User: The target is pyridoxamine 5'-phosphate oxidase from Actinomycetes, and the binder is a 93-residue minibinder.

Target sequence: MAEPPRPLKQRKTDALGRLETDKDLWIASGAAGGMATLVPLSFWWDGNRLFVATVRSNPTARNVDESATARVVLGHTRDVVLIDVDVVRLSSAEATERCAAQYAKKCGWDPLESSGYAFFQLTPSWIESWRELNEHADRKIMADGKWLV

Starting binder: SRERREGMTPEEIREELERLRERLEPMAAEYRAFVARDVSKAEIEAAIERTKEFLDELAEIAEFVDGRDANLSWEVERILKEALQVLYKLKNQ

Here is the predicted structure of the unmutated complex.
């Protein structure tokens, strides 16, 4: 007998729990005419947005600079949190103001001390959460940047 | 240099990444051993600066990396990130 689907409020609570405690996410980004890029990045969640750092000029960075969007996943294939994000590259001043100290505390190094890194701000626009197929029909917990619960 | 890389094929850029990865492997192993060697704060800071120089080199190469080779670029990035994590942990003790 399968467990009943989690109520949407519980799915939001569980998704926020992953955002607070998980260290890494998978980020997918696309390039026109090319293969999608999918890599793990460490992140920090400030309660509203995610912040990642990666090499300033790599394919992921170039893809998100061009598209200003990406798709990220937390969890695993039987406990999914799928997030569509709007992406902006941060200046050093913006990163200092918004994320760098907390990112360094969580992740164990300070990307602002290296010119090879850049910070990116990821603002959720759409979130889905599901574990088994009985949660798939009602998987949406955020749309248009607004929590549905 | 940027000028030289503008003329390189994706395969030549991939080879440059692979050579960088090879140069980094012994460095990463050395830094993990620092705890057992009782290294000085000055030595730790010098290692951080050397690692940042490699990260700048990666960033220069990465500009020319074809998207199909993004995972190799990320692999090199991860080696450098893990090295920095070890070194900052030691610096802050």
């Amino acid at each position: 007998m399968a467990e009943p689907p989690r109520p949407l409020k519980q799915r939001k609570t569980d998704a926020l729990g992953r955002l607070e405690t998980d260290k890494d996410l998978w980020i997918a980004s696309g390039a026109a005419g090319g293969m999608a890029t999918l890599v793990p990045l460490s992140f920090w969640w400030d309660g509203n947005r995610l912040f990642v750092a990666t090499v300033r000029s790599n394919p992921t960075a170039r893809n998100v600079d061009e598209s200003a969007t990406a798709r990220v996943v937390l969890g695993h294939t039987r406990d999914v949190v799928l997030i569509d994000v709007d992406v902006v590259r941060l200046s050093s001043a913006e990163a200092t103001e918004r994320c760098a100290a907390q990112y360094a505390k969580k992740c164990g190094w300070d990307p602002l001390e290296s010119s090879g890194y850049a910070f990116f701000q990821l603002t959720p626009s759409w979130i889905e959460s599901w574990r088994e197929l009985n949660e798939h029909a009602d998987r949406k917990i955020m749309a248009d940047g607004k929590w549905l619960v | 240099s940027r000028e030289r890389r503008e003329g390189m094929t994706p395969e030549e850029i991939r080879e440059e990444l692979e050579r960088l990865r090879e140069r980094l492997e012994p460095m990463a192993a050395e830094y993990r051993a620092f705890v057992a060697r009782d290294v000085s704060k000055a030595e730790i800071e010098a290692a951080i600066e050397r690692t940042k120089e490699f990260l700048d080199e990666l960033a220069e190469i990465a500009e020319f990396v074809d998207g199909r080779d993004a995972n190799l670029s990320w692999e090199v990035e991860r080696i450098l990130k893990e090295a920095l994590q070890v070194l900052y942990k030691l610096k802050n003790q």

Where do they meet?

Model: The target's site includes the aromatic W109 and Y117, the nonpolar V39, P40, V55 and P59, and polar residues such as T54, N58, R62 and E113. The binder covers it with its third and fourth helices and the loop between them. None of these binders has been made or tested, so all structures and binding effects here are predictions.

User: Does the binder bind the target better with L to D at position 84?

Model: No, it is predicted to bind far worse. L84, on the binder's fourth helix, rests against target W109. With aspartate there is no reliable placement of the binder, so the new contacts are unknown. A short, charged side chain probably makes a poor substitute for leucine against an aromatic ring. The starting design remains the current lead.

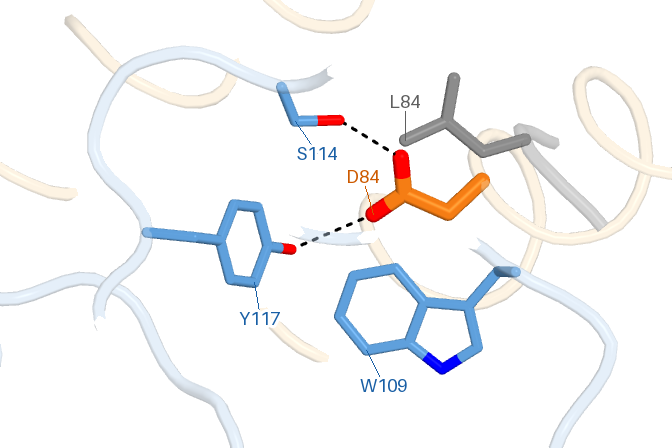
L to D at position 84, with the old side chain in gray, the new one in orange, and target W109, S114 and Y117 in blue. Dashes in these pictures mark polar contacts in a single prediction; the text goes by what most predictions agree on, which may be fewer bonds.

User: Does E to K at position 77 make this a weaker binder?

Model: Yes, much weaker in the prediction. E77, on the fourth helix, hydrogen bonds to target T54, N58 and the backbone of V55. Lysine still touches target V55 and Y117, but trades those bonds for one to the backbone of A53. Its positive tip cannot accept hydrogen bonds, which may be what this spot requires. The substitution is dropped.

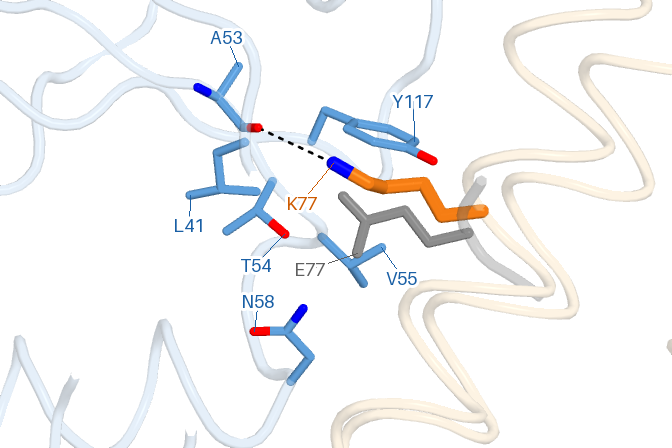
E to K at position 77, with target A53, T54, V55, N58 and Y117.

User: How would you describe the impact of K to E at position 81?

Model: Positive, most likely, as predicted binding improves. K81, on the fourth helix, hydrogen bonds to target S42 and lies against W109. Glutamate gives up S42, keeps W109, and both touches and hydrogen bonds to target Y117, whose hydroxyl plausibly suits a carboxylate. Binder L55 also gains contact with W109, while binder Q85 loses it. This becomes the current lead.

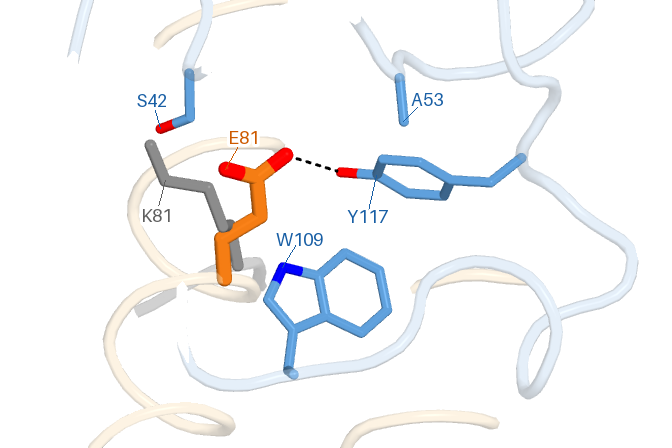
K to E at position 81, with target S42, W109 and Y117.

User: Is binding better with N to D at position 71?

Model: No, it is modelled as about the same. N71, on the fourth helix, hydrogen bonds to the backbone of target L38, whereas aspartate makes no lasting contact. Elsewhere, binder Y88 comes against target E113. The backbone bond seems dispensable, and the current lead stands.

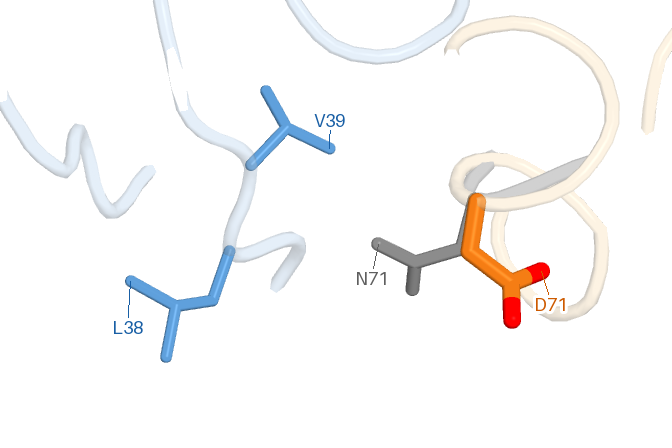
N to D at position 71, with target L38 and V39.

User: Does E to P at position 63 weaken the binder?

Model: No, predicted binding is essentially unchanged. At this third-helix position, both residues touch target S57 and hydrogen bond through their backbone to target R62, which may explain the tolerance. Binder D56 loses its bond to target S115 at no evident cost. The current lead keeps E63.

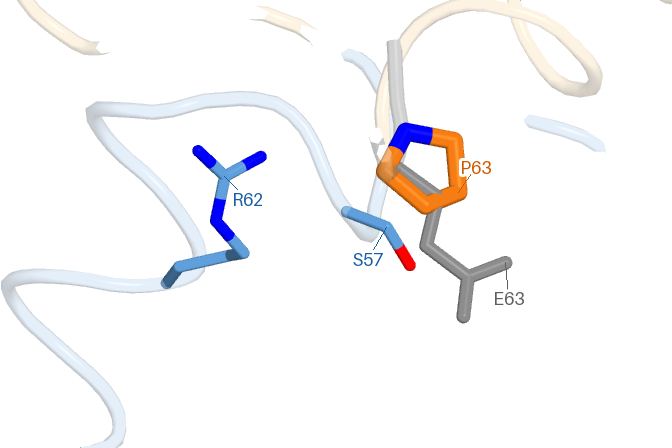
E to P at position 63, with target S57 and R62.

User: What impact does V to L at position 65 have?

Model: A negligible one is expected. In the binder's connecting loop, either residue leans on target P59 and bonds through its backbone to R62, so the extra bulk finds no new partner. Binder E77 loses its packing against target T54 and Y117. V65 stays.

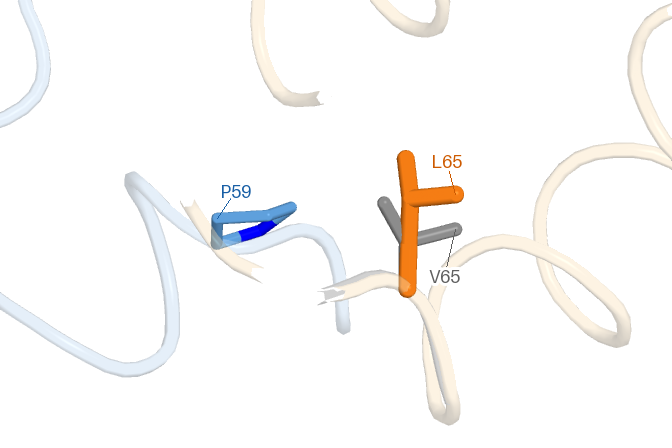
V to L at position 65, with target P59.

User: Does the binder bind better with L to I at position 55?

Model: No, it is predicted to bind worse. L55, on the third helix, sits against target W109 and Y117, while isoleucine meets S114 instead and the binder shifts. Binder D66 and L80 pick up target S57 and Y117, respectively, but binder K52 loses its salt bridge to target E113, and binder D56 its bond to S115. Branching close to the backbone may fit poorly beside the rings. This step is not carried forward.

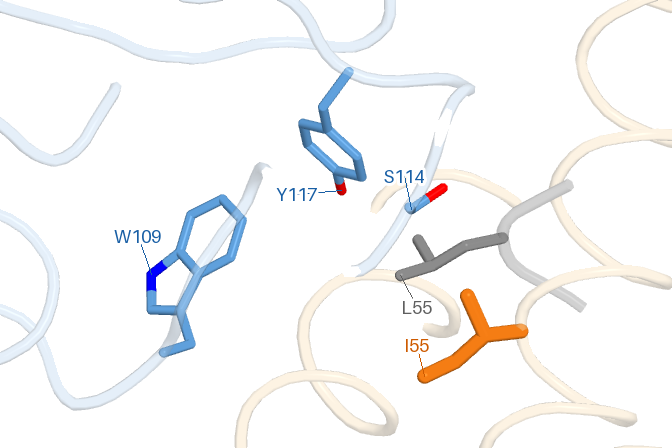
L to I at position 55, with target W109, S114 and Y117.

User: Is the binder weaker with V to T at position 65?

Model: No, computed binding is about level. Threonine, shaped much like valine, preserves the loop's contact with target P59 and its backbone bond to R62. Binder K52 adds a bond to the backbone of target E113. A hydroxyl appears acceptable here, but the current lead retains valine.

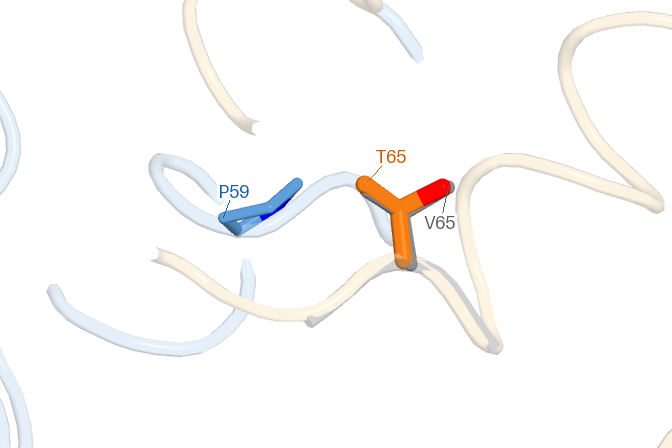
V to T at position 65, with target P59.

User: How would you describe the effect of N to F at position 71?

Model: Negligible, according to the prediction. The asparagine's bond to the backbone of target L38 disappears, and the ring finds no stable partner. As with aspartate, this suggests that the position contributes little. N71 stays.

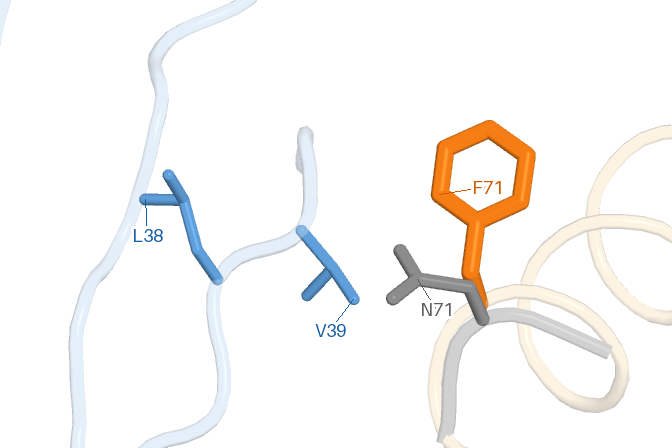
N to F at position 71, with target L38 and V39.

User: Does A to S at position 62 improve binding?

Model: No, it is expected to be about the same. On the third helix, both small residues fit against target N58 and make a backbone hydrogen bond to target R62. The added hydroxyl gains no bond to the target, and alanine is retained.

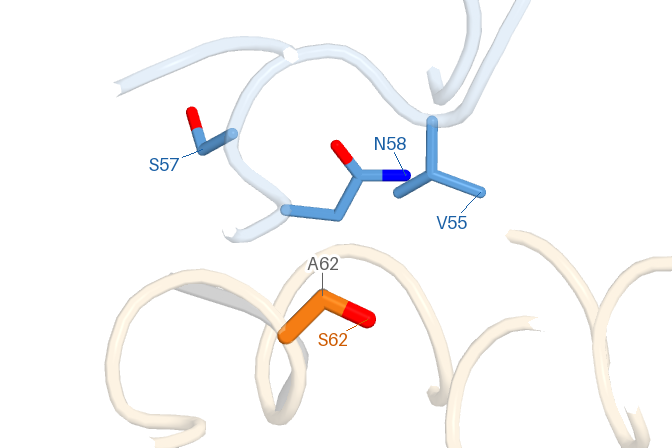
A to S at position 62, with target V55, S57 and N58.

User: Does L to M at position 55 make it a weaker binder?

Model: No, a stronger one is predicted. Methionine touches target W109 and Y117 just as leucine does, while binder E77 stops packing against target T54 and Y117. The contacts alone do not explain the gain, though a flexible, sulfur-containing chain may settle against the rings better than either branched residue. This becomes the current lead, carrying M55 and E81.

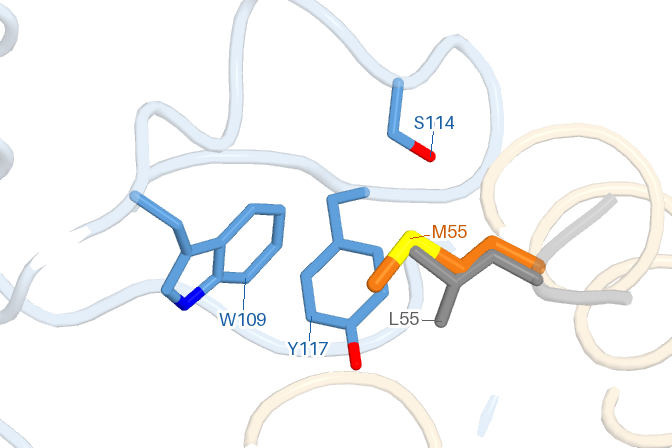
L to M at position 55, with target W109, S114 and Y117.

User: What is the impact of E to Q at position 77?

Model: Most likely negligible, as modelled. Glutamine keeps the hydrogen bond to target T54 and the contact with V55, loses the bond to N58, and nestles against T54 and Y117. Negative charge therefore seems unnecessary. Unlike lysine, glutamine retains glutamate's shape and can accept a hydrogen bond. The current lead keeps E77.

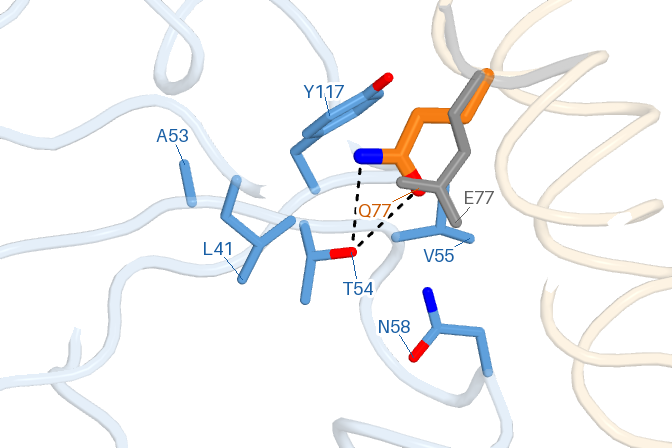
E to Q at position 77, with target T54, V55, N58 and Y117.

User: Does the binder hold the target better with E to Q at position 43?

Model: No, predicted binding is about the same. This third-helix position has no persistent contact with the target as either residue, so its charge presumably matters little. The substitution is not adopted.

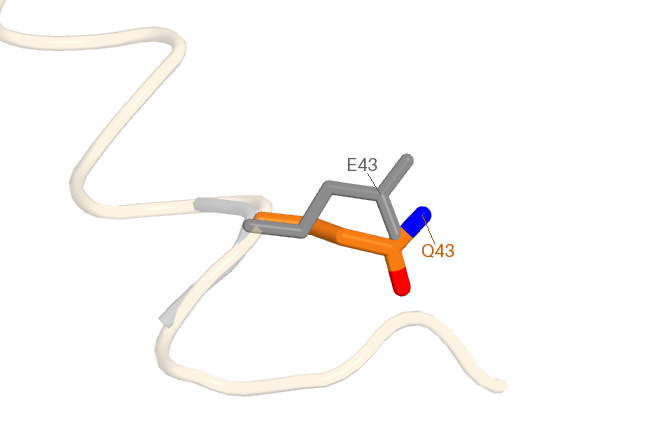
E to Q at position 43, with no target residue near enough to be drawn.

User: Does E to K at position 81 weaken binding?

Model: Yes, the predicted loss is large. Lysine regains target S42 and still touches W109, but gives up the hydrogen bond and packing with Y117. Binder N71 and Q85 also lose contacts with target L38 and G108, respectively, and added contacts from binder K52 and E77 do not compensate. This reversal supports the idea that engaging Y117 from here matters. E81 stays.

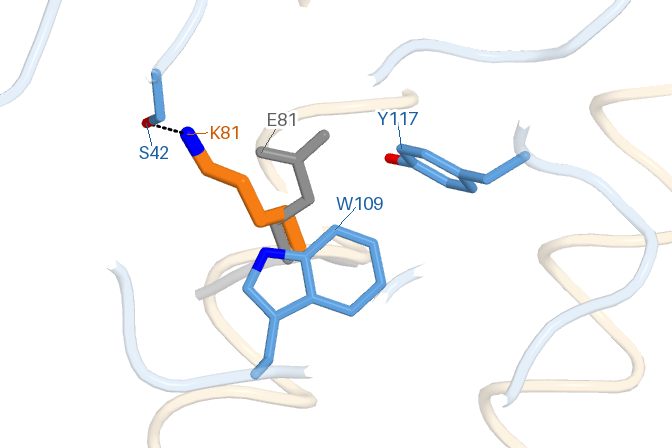
E to K at position 81, with target S42, W109 and Y117.

User: How would you describe the impact of W to E at position 74?

Model: Strongly negative, by the prediction. W74, on the fourth helix, covers target V39 and P40 and hydrogen bonds to the P40 backbone. Glutamate holds no steady contact, and the binder moves, separating its K52 from target E113 and its M55 from target W109. The broad indole ring probably anchors the binder on this nonpolar patch. The current lead keeps W74.

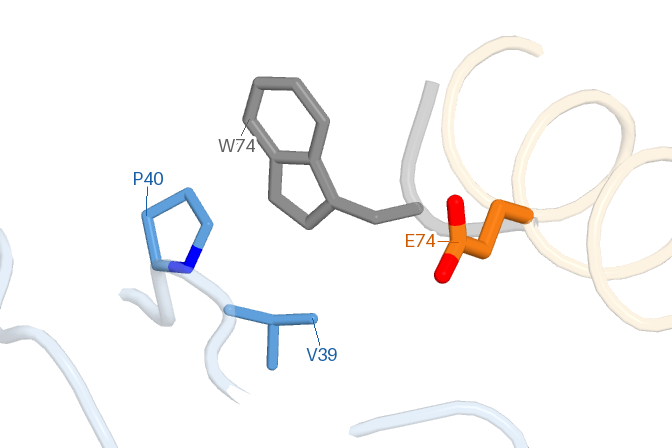
W to E at position 74, with target V39 and P40.

User: Is binding better with L to F at position 58?

Model: No, it is computed to be worse. Both residues reach target V55 from the third helix, and binder E77 even regains packing against target T54 and Y117. These contacts do not account for the decline, although the rigid ring may fit less comfortably. L58 stays.

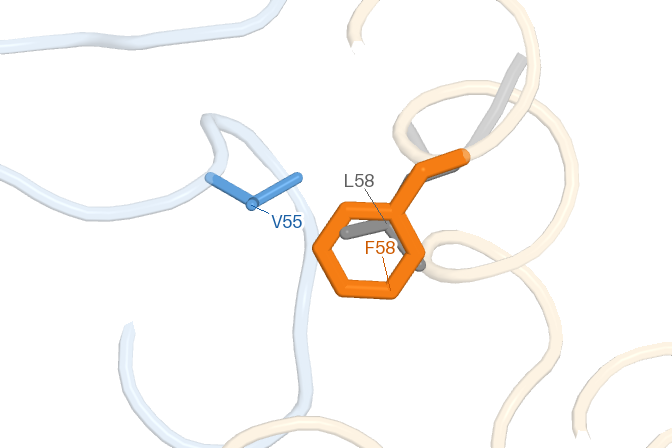
L to F at position 58, with target V55.

User: Which design comes out best overall?

Model: The one with K to E at position 81 and L to M at position 55. It is predicted to bind better than the start, and its interface is modelled with confidence.

Final binder: SRERREGMTPEEIREELERLRERLEPMAAEYRAFVARDVSKAEIEAAIERTKEFMDELAEIAEFVDGRDANLSWEVERILEEALQVLYKLKNQ

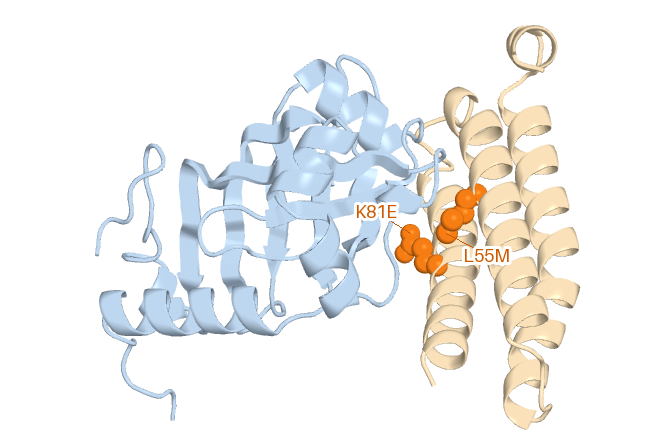
The whole final complex, with the target in pale blue, the binder in pale orange, and the changed side chains, M55 and E81, as orange spheres.

User: What does this target want from a binder?

Model: The predictions favor close company for target W109 and Y117: flexible methionine at binder position 55, hydrogen-bonding glutamate at 81, and nonpolar leucine at 84. They also favor tryptophan at 74 over target V39 and P40, leucine at 58 against target V55, and glutamate or glutamine at 77 to bond with target T54.

Binder positions 43, 62, 63, 65 and 71 tolerate the substitutions tried, without predicted benefit. The choices to avoid, on these predictions, are acidic replacements for the hydrophobic residues at 74 and 84, lysine at 77 or 81, isoleucine at 55, and phenylalanine at 58.